# Designing a nanobody against a CdiI immunity protein

The target is a CdiI immunity protein domain-containing protein from Actinomycetes.

Target sequence: MGVSSVALLDQWEQVIDFVEDSYHDNIDEYMYDLSVRDGIERRLARGAEPPWVAERLAELDARFRALLLPEPVRDDRPWWQAHIPAYAGADLAASLQVWYGVTVEVR

Starting nanobody, numbered sequentially rather than by an antibody scheme: QVQLAESGGGLVQPGGSLRLSCSASGGIDDIHVMGWYRQAPGKQRELVASIFIGDYPFTNYADSVKGRFTISRDNVEKRVYLEMNNLKPEDTAVYYCNAKERRVDYWGQGTQVTVSS

Predicted complex (target, then binder):
Amino acid sequence: MGVSSVALLDQWEQVIDFVEDSYHDNIDEYMYDLSVRDGIERRLARGAEPPWVAERLAELDARFRALLLPEPVRDDRPWWQAHIPAYAGADLAASLQVWYGVTVEVR
Amino acid sequence: QVQLAESGGGLVQPGGSLRLSCSASGGIDDIHVMGWYRQAPGKQRELVASIFIGDYPFTNYADSVKGRFTISRDNVEKRVYLEMNNLKPEDTAVYYCNAKERRVDYWGQGTQVTVSS
């Protein structure tokens, strides 16, 4: 374990903050940032985390879900990858158009 | 430093196929995306296809190549392939391998693909 549960949850919160603030980078960077949530999932699957980890994660996940469009663009991935933000900065919005043919609000 | 080695370009007739290959070497542990861009004369470089190198591999394609081109990766090494089928004259361009390490882009020198009758 190279990174603590606290550090992963803090990184996940930072990603959520970036998305609330109209995520500025393109989809490649966005997918990299989402991989923090993959890491949290792997850690939980190992089963040795105190209950507060799951409680904070649920809070953060609820915030993130609220930022996403309700319809998935993929059905073969975890929910945080399968849905896209309802709004984004110009670079991410352009990337989403290229990748999925979907137009999201540019803020 | 990351270095990219490309191969597979060439001349092909319309409707033909080519396979491009790119391998990354050097400090490659933090590369999270690899892909292909192309640049035709007088045009800006544009994304063709990309693949996320992570727990949940994910591919993406420009609209103009969807259904004709396939990107894939070698799970053991940082290597990607672009299978190009049903090639058209408008696919003529220099194709560049790209690798991304957190906001840092690495580029190959490019390989020419020419589709002409």
């Amino acid at each position: 374990m190279g990174v603590s549960s606290v550090a992963l949850l803090d990184q996940w919160e930072q990603v959520i903050d970036f998305v609330e603030d109209s995520y500025h980078d393109n989809i490649d960077e966005y997918m990299y940032d989402l991989s923090v949530r993959d890491g949290i999932e792997r850690r939980l699957a190992r089963g040795a985390e105190p209950p507060w980890v799951a409680e904070r994660l649920a809070e953060l996940d609820a915030r993130f879900r609220a930022l996403l469009l309700p319809e998935p663009v993929r059905d073969d991935r975890p929910w945080w990858q399968a849905h896209i933000p309802a709004y984004a900065g110009a670079d991410l919005a352009a990337s989403l158009q290229v990748w999925y043919g979907v137009t999201v609000e540019v803020r | 430093q990351v270095q990219l080695a490309e191969s597979g370009g060439g001349l092909v007739q319309p409707g033909g196929s080519l396979r491009l290959s790119c391998s990354a070497s050097g400090g490659i542990d933090d590369i999270h995306v690899m892909g292909w861009y192309r640049q035709a004369p007088g045009k800006q470089r544009e994304l063709v296809a990309s693949i996320f190198i992570g727990d949940y591999p994910f591919t993406n394609y420009a609209d103009s190549v969807k259904g004709r081109f396939t990107i894939s990766r070698d799970n053991v090494e940082k290597r990607v392939y672009l299978e190009m089928n049903n090639l058209k004259p408008e696919d003529t361009a220099v194709y560049y391998c790209n690798a991304k390490e957190r906001r840092v882009d690495y580029w190959g020198q490019g390989t020419q693909v020419t589709v002409s009758s």

All structures and outcomes here are computed, and none has been tested by experiment.

## Trial 1: Ser50Gln and Arg103Asp

What happens if the binder takes Ser50Gln in CDR2 and Arg103Asp in CDR3?

Prediction: Binding is essentially unchanged. The model places neither version reliably on the target, so there are no contacts to compare. The starting design remains the incumbent, the best so far.

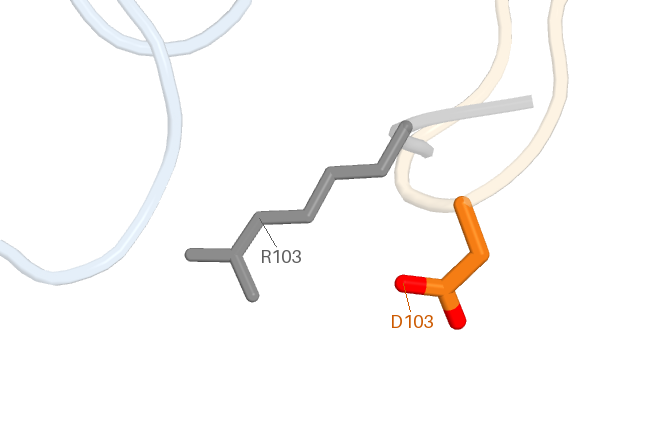
Arg103Asp in an overlay, old side chain gray and new orange, with no target residue (otherwise blue) near enough to draw. Dashes in these pictures mark polar contacts in a single prediction; only those that persist from model to model count as bonds in the text.

## Trial 2: Phe52Gly, Asp55Asn and Tyr56Trp

How does CDR2 fare with Phe52Gly, Asp55Asn and Tyr56Trp?

Prediction: The trio is expected to weaken binding. With both placements uncertain, contacts cannot say why. The starting design stays.

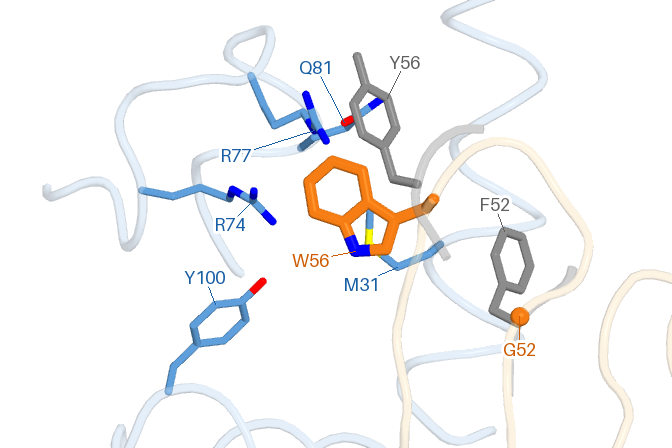
Tyr56Trp and Phe52Gly overlaid near target Met31, Arg74, Arg77, Gln81 and Tyr100.

## Trial 3: Asp55Tyr and Arg103His

What about Asp55Tyr in CDR2 with Arg103His in CDR3?

Prediction: This design is more likely to bind, by the model. A defined complex appears: binder Tyr55 rests against target Arg42, while binder His103 meets target Glu29 with packing and a backbone hydrogen bond. An aromatic ring plausibly offers more packing surface than aspartate, though either substitution could be responsible. Both enter the incumbent.

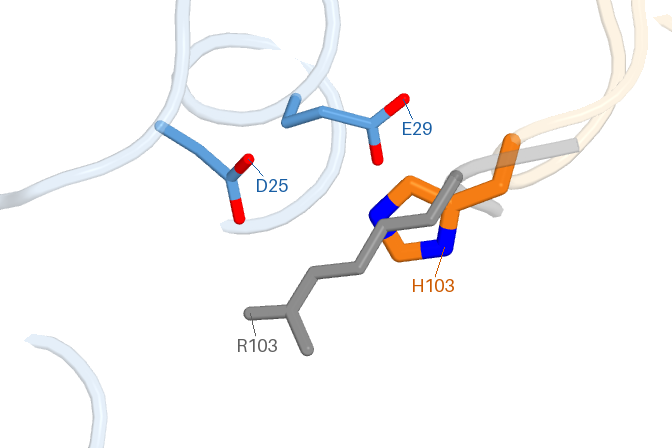
Arg103His with target Asp25 and Glu29.

## Trial 4: Tyr56Asn, Phe58Leu and Thr59Val

Where do Tyr56Asn, Phe58Leu and Thr59Val, all in CDR2, take the design?

Prediction: They are predicted to weaken binding greatly, and the placement becomes uncertain. In the incumbent, Tyr56 covers target Asp38, Glu41, Pro78 and Trp80, Phe58 lies among target residues including Met31, Trp99 and Tyr100, and Thr59 hydrogen-bonds to target Arg74. Shrinking both rings and removing threonine's hydroxyl may give up too much at once. None is kept.

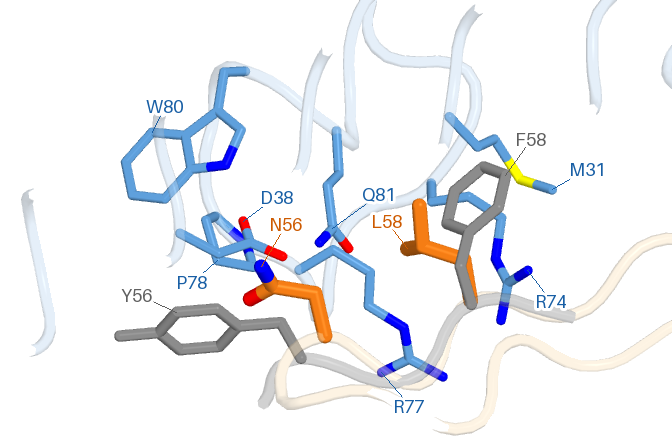
Phe58Leu and Tyr56Asn laid onto the incumbent's pose, near target Met31, Asp38, Arg77 and Trp80.

## Trial 5: Tyr55Trp and Phe58Leu

And if Tyr55Trp accompanies Phe58Leu?

Prediction: The model makes binding far less likely. Binder Tyr55 had leaned on target Arg42 and binder Phe58 on the patch around target Met31, but the variant has no dependable placement to show which change matters. The incumbent stands.

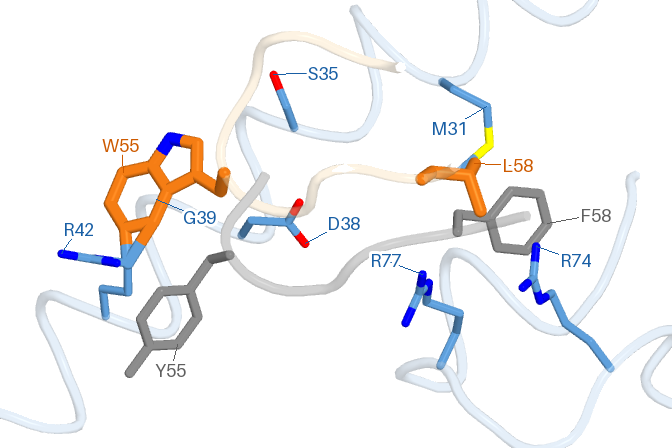
Phe58Leu and Tyr55Trp near target Met31, Ser35, Arg42 and Arg77.

## Trial 6: Phe52Val, Tyr56Asn and Phe58Leu

What follows from combining Phe52Val, Tyr56Asn and Phe58Leu?

Prediction: The combination is predicted to strengthen binding greatly. The nanobody shifts. Its Val52 meets target Met31 and Tyr32, where phenylalanine met Met31 and Ser35. Its Asn56 hydrogen-bonds to target Asp38, and its Leu58 fits against target Met31, Arg77 and Trp99. Binder Tyr55 now lies along the target helix at Ser35, and binder His32 hydrogen-bonds to target Glu29.

Trial 4 shares the substitutions at 56 and 58, so the difference lies in gaining Val52, retaining Thr59, or both. Smaller side chains may let the loop reseat. All three join the incumbent.

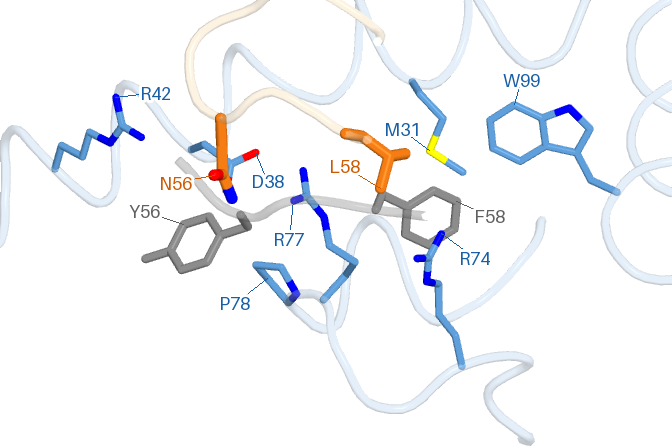
Phe58Leu and Tyr56Asn with target Met31, Asp38, Arg77 and Trp99.

## Trial 7: Ser50Leu, Asn56Asp and Leu58Ile

How does the model respond to Ser50Leu, Asn56Asp and Leu58Ile in CDR2?

Prediction: Binding is much less likely. Binder Leu50 gains packing on target Trp99, while binder Ile58 loses it. Binder Asp56 forms a salt bridge with target Arg42 but brings its negative charge close to target Asp38, formerly a hydrogen-bond partner. That repulsion may contribute, as may the lost backbone bond between binder Tyr55 and target Ser35. The incumbent holds.

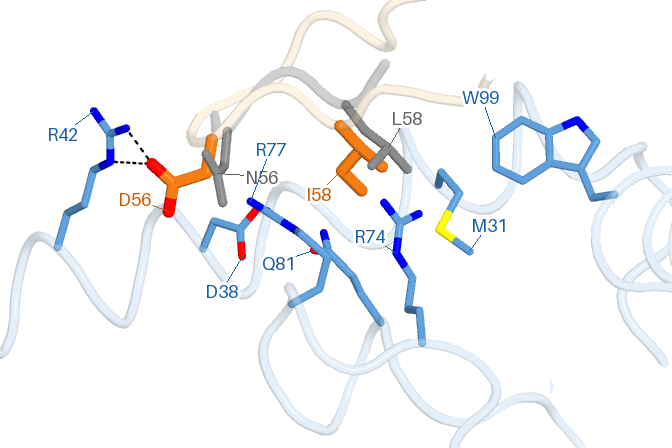
Asn56Asp and Leu58Ile with target Asp38, Arg42, Arg77 and Trp99.

## Trial 8: Ile31Leu and His32Met

What do Ile31Leu and His32Met do in CDR1?

Prediction: The pair weakens predicted binding. Binder Leu31 only grazes target Tyr32. Binder Met32 preserves histidine's packing on target Glu29 and Tyr32 but loses the hydrogen bond to Glu29. Binder Arg102 also loses its salt bridge to that glutamate, and a new one between binder Lys100 and target Asp28 apparently does not compensate. Neither substitution is adopted here.

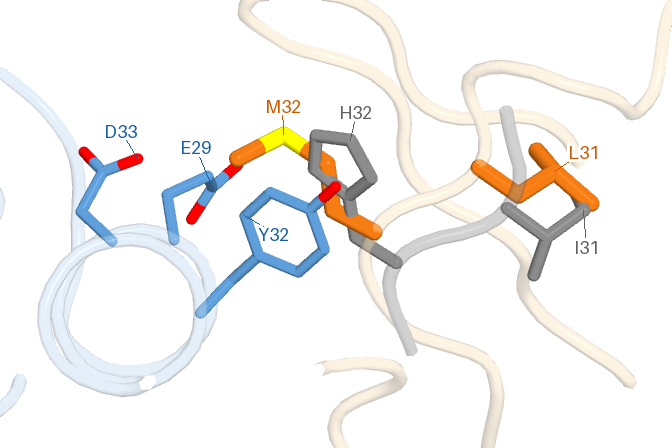
His32Met and Ile31Leu with target Glu29, Tyr32 and Asp33.

## Trial 9: Tyr55Trp and Leu58Asp

What is the effect of Tyr55Trp with Leu58Asp?

Prediction: By the model, binding becomes far less likely, with no settled complex. The incumbent's Tyr55 fits against target Leu8, Ser35, Val36, Asp38 and Gly39, where tryptophan may be too bulky. Aspartate at binder position 58 would put charge beside nonpolar target Met31 and Trp99. Both are dropped.

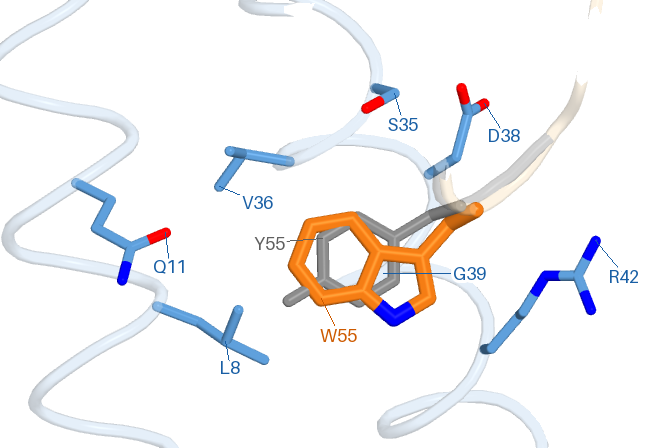
Tyr55Trp with target Leu8, Ser35, Val36, Asp38 and Gly39.

## Trial 10: Gly54Met, Leu58Phe and Arg102Thr

Suppose CDR2 takes Gly54Met and Leu58Phe while CDR3 takes Arg102Thr: what then?

Prediction: Binding is expected to weaken sharply. The nanobody moves, its Met54 pressing on target Ser35 while its Tyr55 leaves Ser35 and Val36. Binder Phe58 reaches target Arg74 but not Trp99. Binder Arg102 had made salt bridges with target Asp25, Glu29 and Asp33, whereas short, neutral threonine holds no lasting contact. Losing that charge pairing is one plausible cause. The incumbent remains.

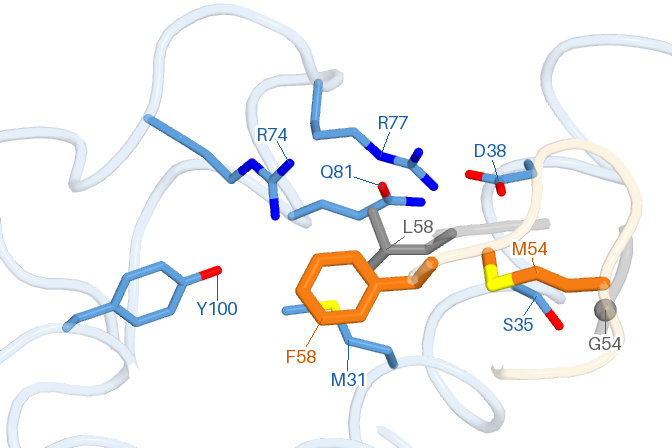
Leu58Phe and Gly54Met with target Met31, Ser35, Arg74 and Arg77.

## Trial 11: Ser50Thr and Tyr55Glu

Where does CDR2 stand after Ser50Thr and Tyr55Glu?

Prediction: The design is much less likely to bind, and the model cannot place it reliably. Binder Ser50 had no consistent contact to lose. At binder position 55, glutamate removes a well-packed ring and would bring negative charge near target Asp38, making it the likelier cause. Neither is kept.

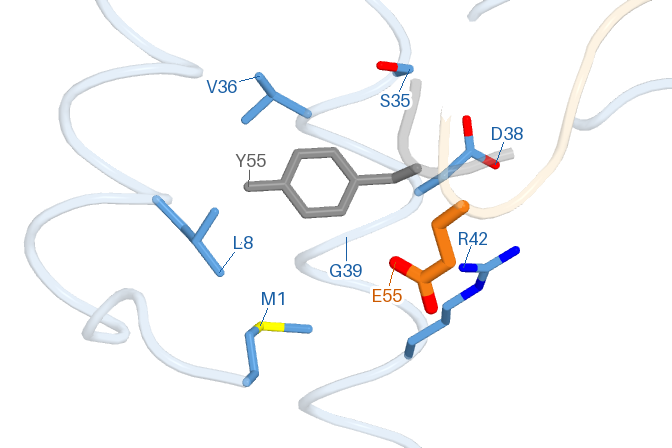
Tyr55Glu laid onto the incumbent's pose, near target Leu8, Ser35, Asp38 and Arg42.

## Trial 12: His32Tyr, Asn56Tyr and Leu58Phe

What comes of His32Tyr, Asn56Tyr and Leu58Phe across CDR1 and CDR2?

Prediction: A large weakening of binding is computed, and the placement turns uncertain. The incumbent's His32 and Asn56 hydrogen-bond to target Glu29 and Asp38, respectively, and its Leu58 touches target Trp99. Tyr56 and Phe58 were accommodated in trial 3, so their bulk may be a problem only in this shifted arrangement, or Tyr32 may be responsible. The incumbent stays.

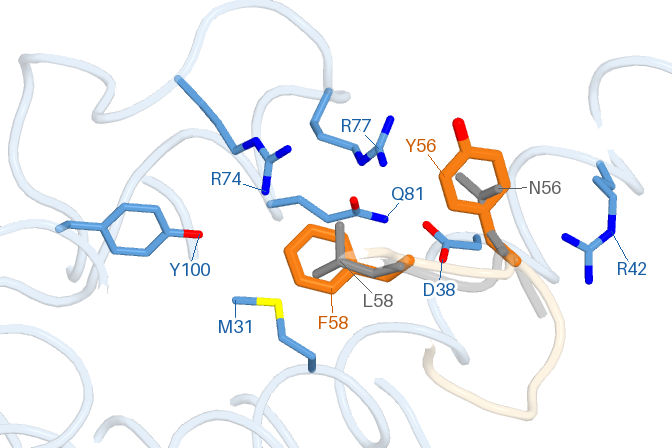
Leu58Phe and Asn56Tyr near target Met31, Asp38, Arg77 and Tyr100.

## Trial 13: His32Tyr, Tyr55His and Glu101Asn

How do His32Tyr, Tyr55His and the CDR3 substitution Glu101Asn work out?

Prediction: Together they make binding far less likely in the model, leaving no trustworthy placement. Binder Glu101 only brushed target Glu29, so the other sites are likelier causes. Histidine at 55 offers the target helix a smaller ring, and tyrosine at 32 may crowd target Glu29 and Tyr32. All are discarded.

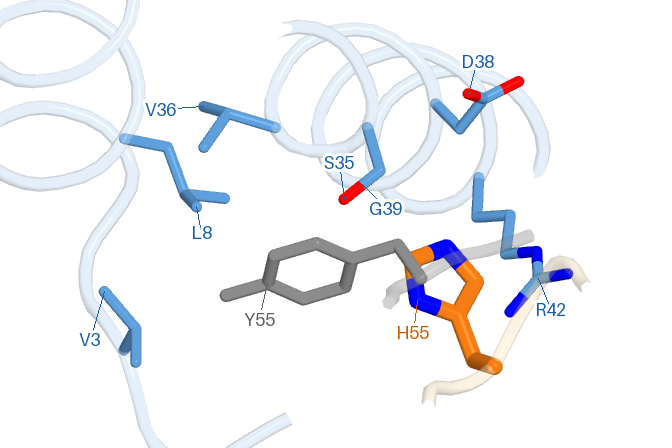
Tyr55His laid onto the incumbent's pose, near target Leu8, Ser35, Val36 and Asp38.

## Trial 14: His32Met, Val33Ser and Glu101Gln

What about His32Met and Val33Ser in CDR1, with Glu101Gln in CDR3?

Prediction: These are expected to strengthen binding greatly. Binder Ser33 adds a hydrogen bond to target Asp28, which valine could only rest against, and binder Ser50 now bonds to it too. Binder Gln101 still just skims target Glu29, but removes a negative charge near an acidic surface. Binder Met32 keeps the packing on target Glu29 and Tyr32. The gain comes despite lost hydrogen bonds from binder positions 32 and 56.

Since His32Met also appears in the setback of trial 8, its partners may supply the benefit, though none is isolated. All three pass into the incumbent.

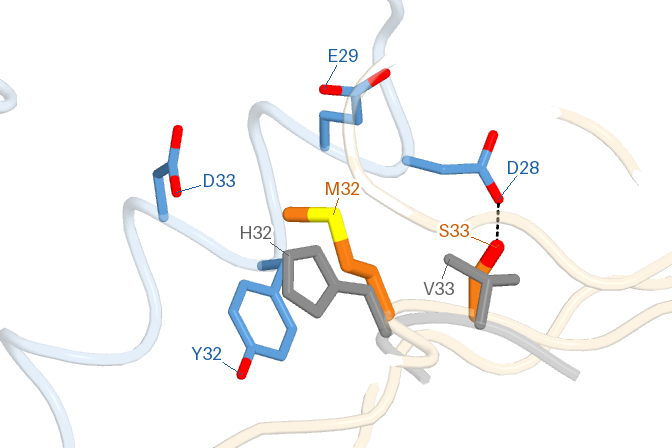
His32Met and Val33Ser with target Asp28, Glu29, Tyr32 and Asp33.

## Trial 15: Ile31Phe, Thr59Trp and His103Tyr

What happens with a substitution in each CDR: Ile31Phe, Thr59Trp and His103Tyr?

Prediction: The design is less likely to bind, by the model. Binder Phe31 loses a faint touch on target Tyr32, while binder Trp59 retains the backbone bond to target Arg74. Binder Tyr103 keeps its backbone bond to target Glu29 but trades histidine's hydrogen bond to target Asp25 for packing, perhaps a poor exchange beside a carboxylate. The incumbent holds.

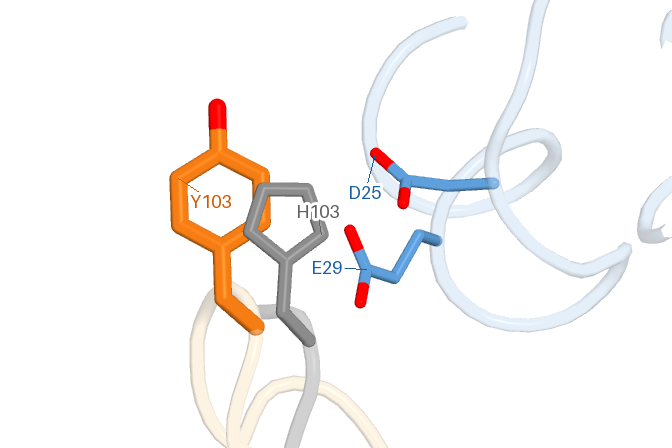
His103Tyr with target Asp25 and Glu29.

## Trial 16: Tyr55Asn and Asn56Asp

How do the CDR2 neighbours Tyr55Asn and Asn56Asp fare?

Prediction: They weaken modelled binding. Binder Asn55 touches only target Arg42, giving up tyrosine's broad contact with the helix. Binder Asp56 leaves target Asp38 and forms a salt bridge with target Arg77, which seemingly cannot offset the lost packing. Neither is retained.

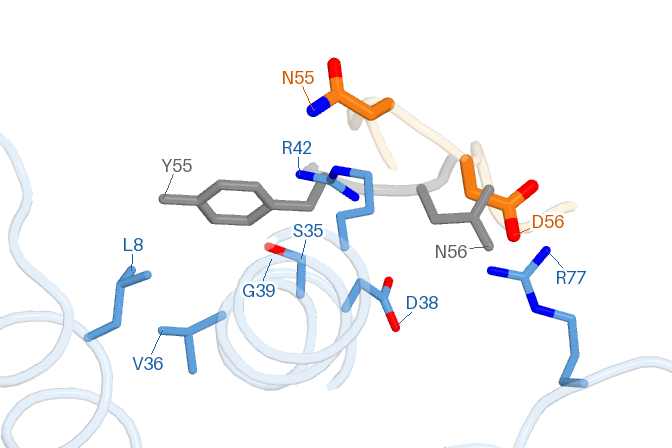
Tyr55Asn and Asn56Asp with target Ser35, Asp38, Arg42 and Arg77.

## Trial 17: Tyr55Leu, Leu58Met and Lys100Arg

What results from Tyr55Leu and Leu58Met in CDR2, with Lys100Arg in CDR3?

Prediction: Binding is predicted to weaken greatly. Binder Leu55 reaches just target Asp38 and Arg42, suggesting that a nonpolar side chain alone cannot replace tyrosine. Binder Met58 keeps most of leucine's contacts. Binder Arg100 gains a salt bridge to target Asp28, but binder Arg102 loses its bridge to target Glu29. The incumbent is unchanged.

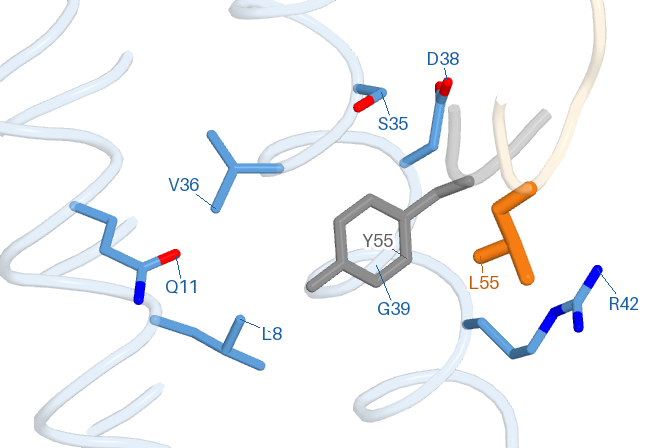
Tyr55Leu with target Leu8, Ser35, Val36, Asp38 and Arg42.

## The resulting design

The best design is that of trial 14, carrying His32Met, Val33Ser, Phe52Val, Asp55Tyr, Tyr56Asn, Phe58Leu, Glu101Gln and Arg103His. By the model, it is far more likely to bind than the start, and its interface is confidently placed.

Final sequence: QVQLAESGGGLVQPGGSLRLSCSASGGIDDIMSMGWYRQAPGKQRELVASIVIGYNPLTNYADSVKGRFTISRDNVEKRVYLEMNNLKPEDTAVYYCNAKQRHVDYWGQGTQVTVSS

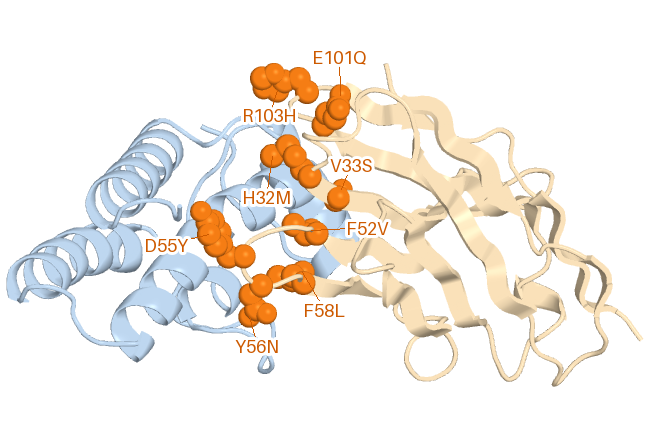
The whole final complex, target pale blue and binder pale orange, with side chains that differ from the start as orange spheres.

## What does this target want from a binder?

The predictions favor a closely fitted CDR2, although every trial changes several residues and individual preferences remain inferences. Binder position 55 suits tyrosine, lying against target Leu8, Ser35, Val36, Asp38 and Gly39. Compact, nonpolar Val52 and Leu58 cover target Met31 and Trp99. Neutral Asn56 sits beside target Asp38, while binder positions 56, 57 and 59 make backbone hydrogen bonds with target Arg77 or Arg74.

On the target's acidic patch, the predictions favor hydrogen-bond donors and a well-placed positive charge. Binder Ser33 and Ser50 engage target Asp28, binder His103 bonds to target Asp25, and binder Arg102 bridges target Asp25, Glu29 and Asp33. Nearby, binder Met32 supplies packing and Gln101 is uncharged.

The predictions argue against replacing binder Tyr55, placing aspartate at 56 or 58 or tyrosine at 32, and removing Arg102. They also caution against trading established packing for a new salt bridge.